The target was AbiEi, the antitoxin and transcriptional regulator of a type IV toxin–antitoxin system from Enterobacterales, and the starting design was a 63-residue minibinder. Every structure and outcome here came from computation, with nothing measured in a lab.

The target, possibly a single domain of the protein: MNSEKDLKRIMIKEKELTVSCAELADYEVVDAIGKLISFEHVAELFQGLVNLSPRKVQDILERSSSVQANRVFLFLGRYYDHQWVNRVDETRIKLGAGKRQVVEKGRFDERYQITVPEILNVKKR

The starting design: MKVVLFFKGYGAMRVIYEGKRYLIIYSPKKKDFIVFELDDNGNPLKEYVLPAIDDKINLELLQ

Structure prediction before any mutation:
Amino acid sequence: MNSEKDLKRIMIKEKELTVSCAELADYEVVDAIGKLISFEHVAELFQGLVNLSPRKVQDILERSSSVQANRVFLFLGRYYDHQWVNRVDETRIKLGAGKRQVVEKGRFDERYQITVPEILNVKKR
Amino acid sequence: MKVVLFFKGYGAMRVIYEGKRYLIIYSPKKKDFIVFELDDNGNPLKEYVLPAIDDKINLELLQ
């Protein structure tokens, strides 16, 4: 039972380890698309994100002012049909207005008004 | 002795270990991790790759 305490401080042989919750770290990776990591690499990572907590995702997305990161996070969650995305209330998330060019050469996603890599425009089933 | 983090079902973790900040990103198909050592503002100082064994990273390999 550690809702707000997703950071854990552990002493192992006099060395301290602090670990963030996965939801926050994955959000930060999305926010770093184009800076530290490619959209395609983040998509590969999202394919395996089956165990995210909808409550933690909701809280992170609600608190963020990054329209682009919010849109991309939701796009990838829906692209891979993760169950947690269906429990997210998008009306409480800042999705902004207008189109965002997340990648230079890609296809436009009508739902979230972002460009995405062309390999991701066709839903994989 | 090994100090490991388990990443199955998770994609990335932010870690503070031995006074350094890291963003660790799992690539399960490649069976490796991309590791960014970060400054206090979250800017990358170093980037390197470490192997994944059974979805785990050995934290003793962090630089």

The binder laid its second strand alongside a target strand, with Arg14 and Ile16 making backbone hydrogen bonds to the target's Ser20 and Thr18. Binder Arg14 and Glu18 formed salt bridges with target Glu28 and Lys15, respectively. Farther across the binder, Leu23, Ile25 and Phe36 covered a hydrophobic patch made of the target's Val29, Leu36, Ile37 and Leu45.

A script chose the substitutions, building each variant on the best design so far. Substitutions always refer to the binder.

The first variant was V15T/Y26L/S27M/K29R. Val15 had grazed the target's Leu17 and Thr18, Tyr26 its Leu45 and Lys29 its Gln47, while Ser27 hydrogen-bonded to its His41. With these included, the binder was predicted to outbind the start, and all four were kept. Thr15 hydrogen-bonded to the backbone of target Thr18, Met27 lay against target Glu44 and Leu45, and Arg29 formed a salt bridge with Glu44. Leu26 stayed peripheral, while binder Tyr10 moved from target Ala22 to Gly48. Any of these changes could have contributed.

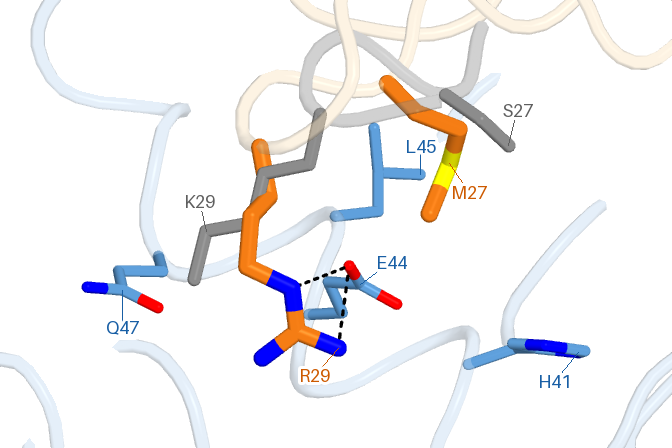
S27M and K29R near target His41, Glu44, Leu45 and Gln47, with old side chains gray, new ones orange and target residues blue. Throughout, dashed lines are the polar contacts of just the one model drawn; a bond that most other predictions lack is treated as absent in the text.

L26H replaced a leucine that only brushed the target's Leu45. The predicted verdict on binding: worsened. Histidine brushed the same residue, and binder Tyr10 lost touch with target Gly48. The direct contacts did not explain the drop.

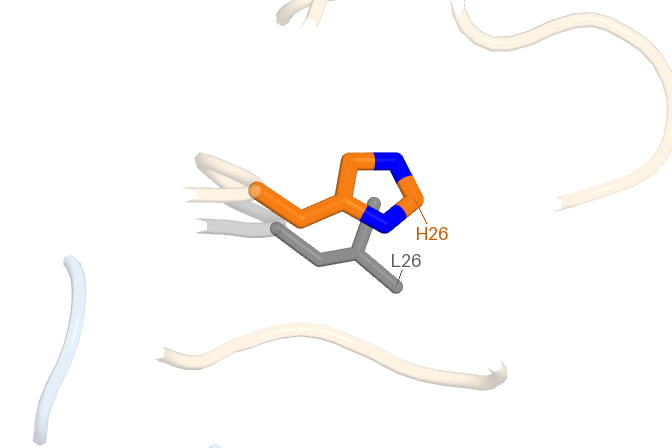
L26H, with no target residue close enough to draw.

In T15D/I25F/E60S, Thr15 had bonded to the backbone of target Thr18, Ile25 had rested on target Val29 and Leu45, and Glu60 had skimmed target Lys15. Given these, the binder was expected to bind far worse. No reliable placement emerged. Aspartate suits strands poorly and phenylalanine may have crowded the hydrophobic patch, though neither was tried alone.

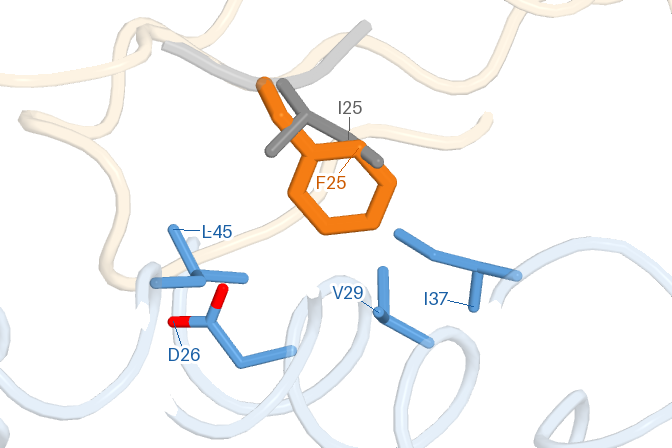
I25F laid onto the earlier design's pose, with target Asp26, Val29, Ile37 and Leu45.

L38M changed a fourth-strand leucine that leaned on the target's Leu36. With it, the binder was predicted to underperform the best design so far. Methionine kept the contact, though binder Tyr10 again left target Gly48. The more flexible side chain may have cost more to hold in place.

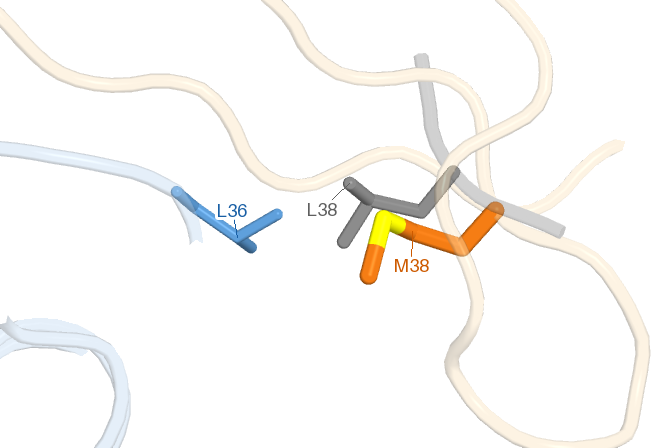
L38M beside target Leu36.

Next came A12S/I16H/E18Y/L59I. Ala12 had nestled against the target's Ala25 and Asp26, Ile16 had paired with its Thr18, Glu18 had touched its Lys15, and Leu59 its Leu17. Computed binding worsened sharply, and the complex had no dependable arrangement. Three substitutions lay in or just beyond the pairing strand, so disturbing that edge was a plausible cause.

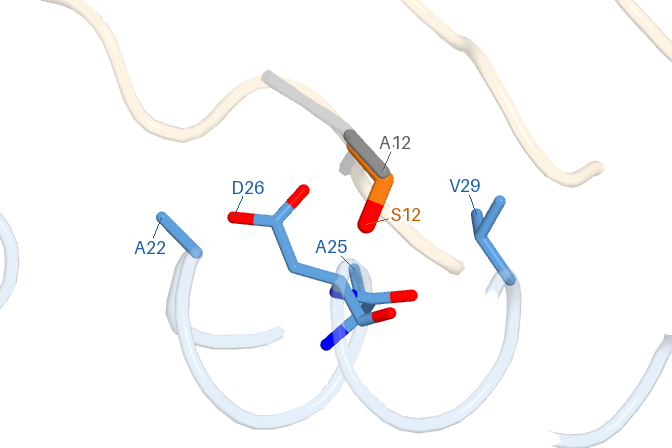
A12S laid onto the earlier design's pose, with target Ala22, Ala25, Asp26 and Val29.

L5A shortened a first-strand leucine that by now rested on the target's Leu17. Given alanine, the binder was expected to bind worse. The new residue made no lasting target contact, presumably because a lone methyl group could not reach.

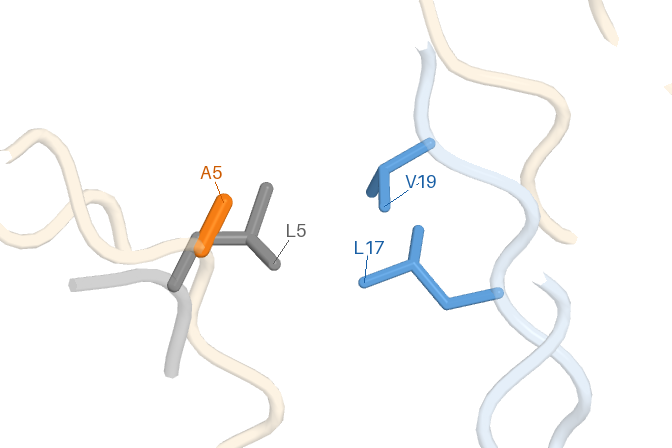
L5A near target Leu17 and Val19.

Y17L replaced a tyrosine that also lay against the target's Leu17. This variant was predicted to fall short of the best design so far. The new leucine still met that residue, but perhaps covered it less well than a broad, flat ring.

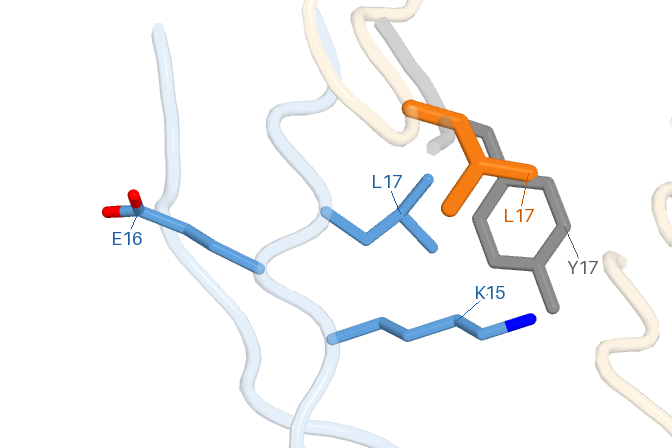
Y17L with target Lys15, Glu16 and Leu17.

L5P/G11A/E18D altered Leu5, against target Leu17; Gly11, just within reach of target Asp26, Leu45 and Leu49; and Glu18, against target Lys15. The modelled verdict on binding: much worse, with no trustworthy pose. Proline removes a backbone hydrogen-bond donor and could have disrupted the first strand, although the other substitutions may have mattered too.

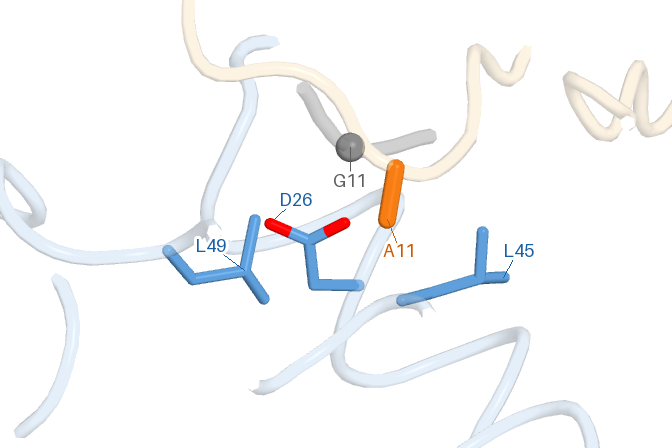
G11A with target Asp26, Leu45 and Leu49.

In Y17F/E18Q/M27Q/L59M, Tyr17 and Leu59 had contacted the target's Leu17, Glu18 its Lys15, and Met27 its Glu44 and Leu45. Given this set, the binder was expected to bind less well. Phe17 reached both Lys15 and Leu17 on the target, and Gln18 stayed against Lys15. However, Gln27 only grazed target His41, and Met59 hardly reached target Leu17. That lost hydrophobic packing may have outweighed any gain.

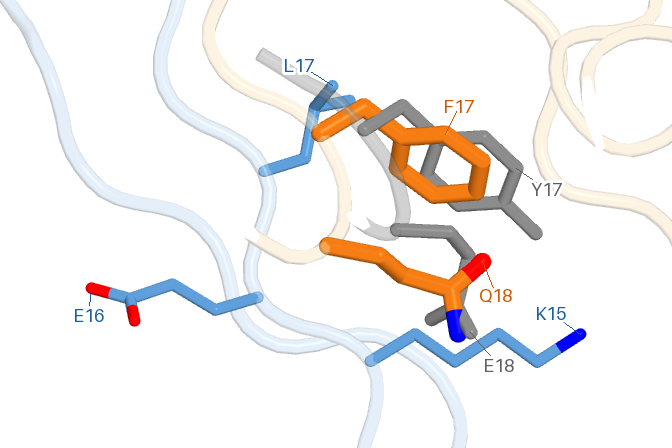
Y17F and E18Q with target Lys15, Glu16 and Leu17.

M13D/F36L changed Met13, which covered the target's Val19, and Phe36, which covered its Leu36. With both included, predicted binding fell far below the best design so far, and the binder found no convincing position. A charge against valine and a smaller side chain over the hydrophobic patch were both plausible liabilities.

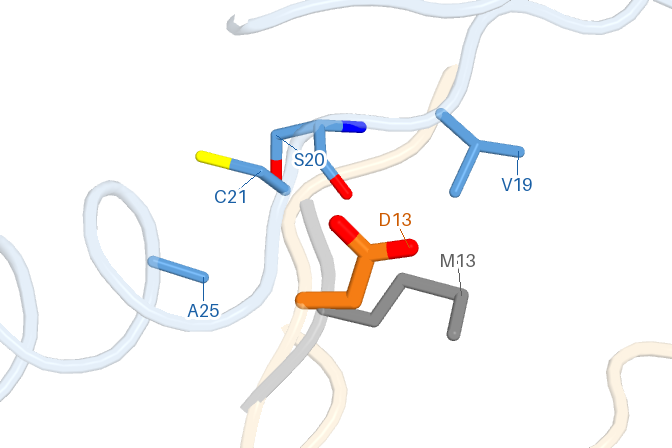
M13D laid onto the earlier design's pose, with target Val19, Ser20, Cys21 and Ala25.

L23W enlarged a third-strand residue that sat on the target's Val29. Computed binding worsened. Tryptophan spread across target Glu28, Val29, Ala32 and Leu36, but binder Met27 came away from target Glu44 and Leu45, and binder Tyr10 from Gly48. The big ring seemed to gain local contact by dislodging other parts of the interface.

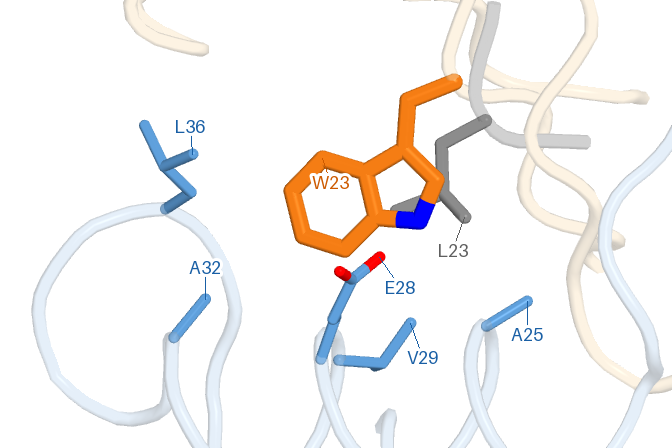
L23W with target Ala25, Glu28, Val29, Ala32 and Leu36.

Y10K replaced the loop tyrosine lying against the target's Gly48. Given lysine, the binder was expected to bind far worse, and it could not be placed with confidence. Glycine leaves a helix's backbone exposed, a surface that probably offered little to a flexible, charged side chain.

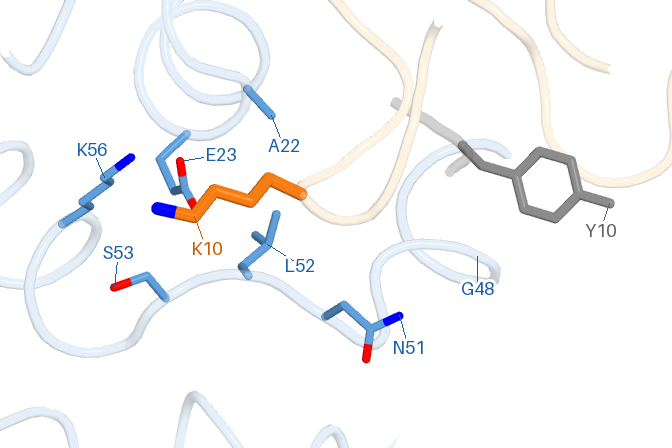
Y10K laid onto the earlier design's pose, with target residues including Ala22, Gly48, Leu52 and Lys56.

In M27V/F36A/E60Q, Met27 had lain along the target's Glu44 and Leu45, Phe36 had covered its Leu36, and Glu60 had skimmed its Lys15. This combination was predicted to trail the best design so far by a wide margin. Its pose was uncertain. Shrinking two hydrophobic side chains at once likely removed too much packing.

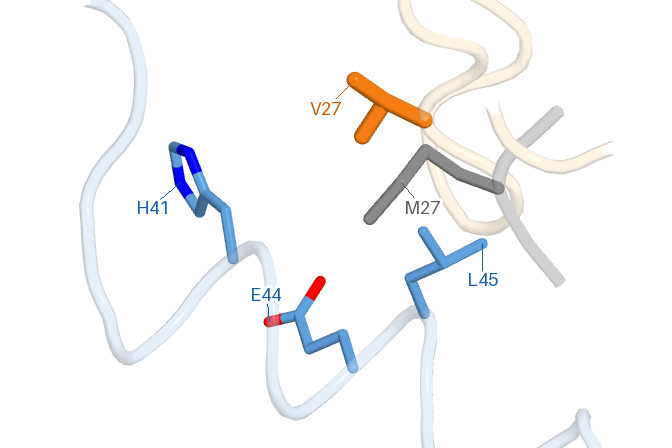
M27V with target His41, Glu44 and Leu45.

Y17F/K30R/Y48W changed Tyr17, against the target's Leu17, along with Lys30 and Tyr48, neither of which held a steady target contact. The predicted verdict on binding: improved, and all three were carried forward. Phe17 touched target Lys15 as well as Leu17, Arg30 formed a salt bridge with target Glu44, and Trp48 stayed off the interface. Either new interaction could have helped, but Y17F had also appeared in a losing variant and could not be credited alone.

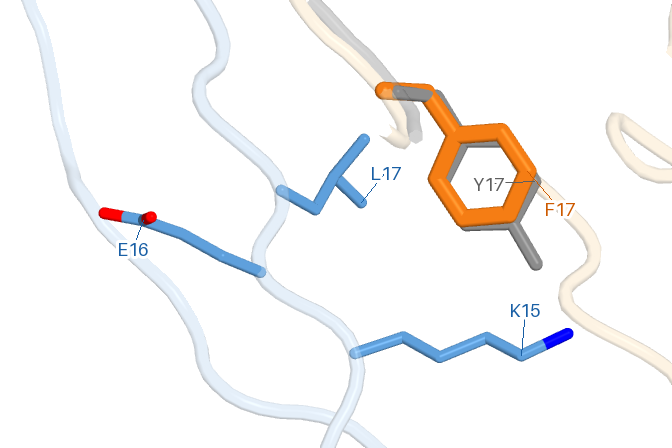
Y17F with target Lys15, Glu16 and Leu17.

Next was F17L/R29N/L38I/P44L. Phe17 had spanned the target's Lys15 and Leu17, Arg29 by now only brushed its Gln47, and Leu38 and Pro44 met its Leu36. Given these, the binder was expected to bind much worse. Position 17 lost target Lys15, Asn29 held no contact, and Ile38 nearly left target Leu36, though Leu44 stayed there. Binder Ala12 also lost its hydrogen bond to target Asp26. The cost was probably shared, with leucine at 17 already unfavorable on its own.

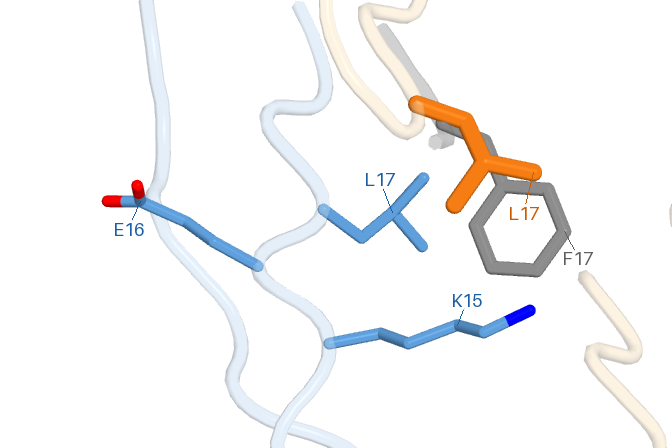
F17L with target Lys15, Glu16 and Leu17.

G11F/R30S altered Gly11, on the fringe of target Asp26, Leu45 and Leu49, and Arg30, the partner of target Glu44. With this pair, the binder was predicted to underperform the best design so far. Phe11 reached target Leu45 and Gly48, but the salt bridge vanished and binder Ala12 pulled away from target Asp26. The ring may have wedged that strand outward, although its effect could not be separated from the loss of arginine.

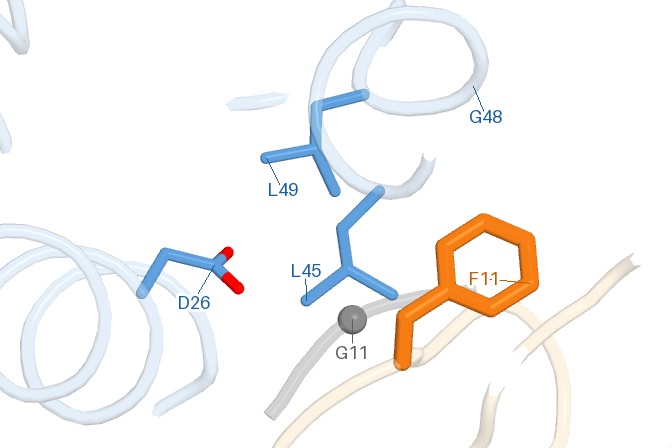
G11F with target Asp26, Leu45, Gly48 and Leu49.

Y10P returned to the tyrosine against the target's Gly48. Computed binding improved, and the substitution was kept. Proline touched the same glycine, so the contacts alone did not explain the gain. Its uncharged ring may have stiffened the loop while still fitting against the helix, which lysine would not have done.

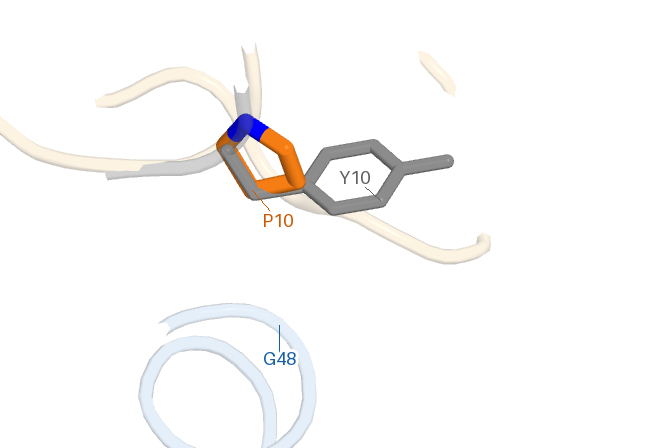
Y10P beside target Gly48.

M13L/I16T changed two residues on the pairing strand: Met13, against target Val19, and Ile16, backbone-bonded to target Thr18. Given both, the binder was expected to bind better, and this became the best design so far. Leu13 reached target Ala22 as well as Val19, while Thr16 kept the backbone pairing and added hydrogen bonding to Thr18. Threonine is branched like isoleucine and suits a strand, but also brings a hydroxyl. Either substitution, or both, could have produced the gain.

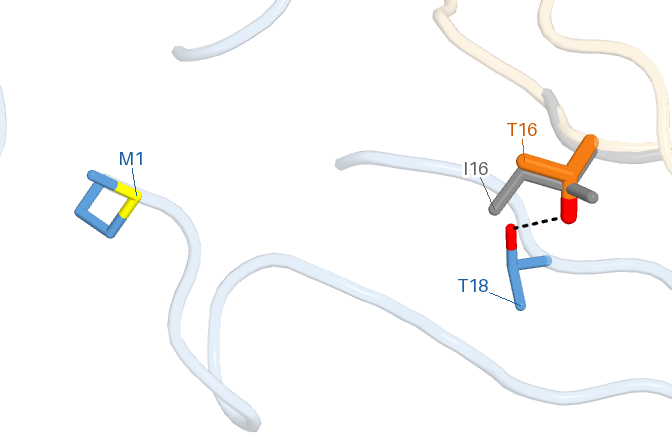
I16T with target Met1 and Thr18.

L26H was tried on this updated design, where Leu26 still only brushed the target's Leu45. With it, the binder was again predicted to underperform. His26 remained marginal and binder Arg30 gained contact with target His41, but binder Pro28 lost target Glu44, Leu45 and Gly48. Histidine may have acted indirectly, by shifting the nearby loop.

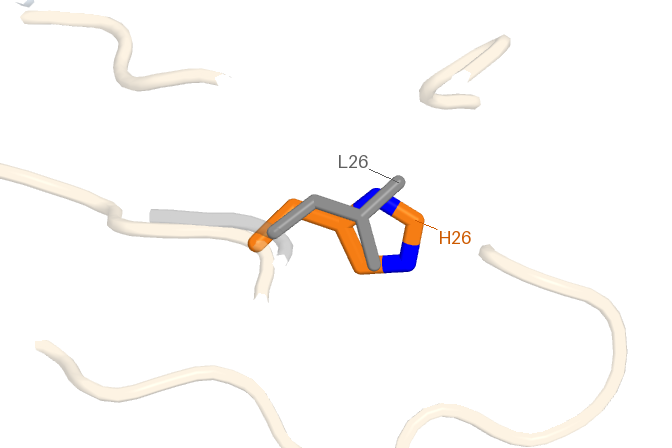
L26H in the updated design, with no target residue near enough to draw.

The best design overall therefore carried Y10P/M13L/V15T/I16T/Y17F/Y26L/S27M/K29R/K30R/Y48W. It was predicted to bind far better than the start, with a confidently modelled interface.

Its sequence: MKVVLFFKGPGALRTTFEGKRYLIILMPRRKDFIVFELDDNGNPLKEWVLPAIDDKINLELLQ

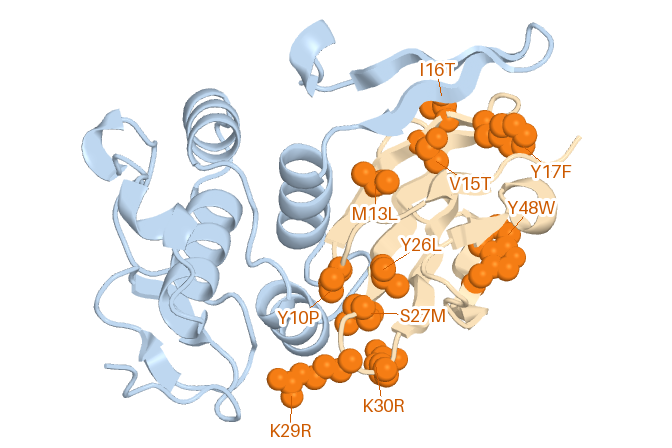
The whole final complex, with the target pale blue, the binder pale orange and side chains that differ from the start as orange spheres.

For this target, the predictions favored a binder strand paired with the target's Thr18 and Ser20. In the best design, that strand had threonines at 15 and 16 for hydrogen bonding, a small Ala12 against target Ala25 and Asp26, and Leu13 over target Val19 and Ala22. Target Leu17 was best served by an aromatic ring at binder position 17, and Leu5 was worth keeping.

Beside the strand, the predictions favored well-fitted hydrophobic side chains: binder Leu23 and Ile25 over target Val29, Met27 along target Glu44 and Leu45, Phe36 and Leu38 against target Leu36, and Pro10 at target Gly48. Complementary charges completed the interface, with binder Arg14, Glu18 and Arg30 meeting target Glu28, Lys15 and Glu44, respectively.

The clearest things to avoid, each unfavorable alone in the predictions, were alanine at binder position 5, lysine at 10, leucine at 17, tryptophan at 23, histidine at 26 and methionine at 38. Replacing Gly11, shrinking Phe36 or putting aspartate in the pairing strand also looked risky, though these were only tried alongside other substitutions.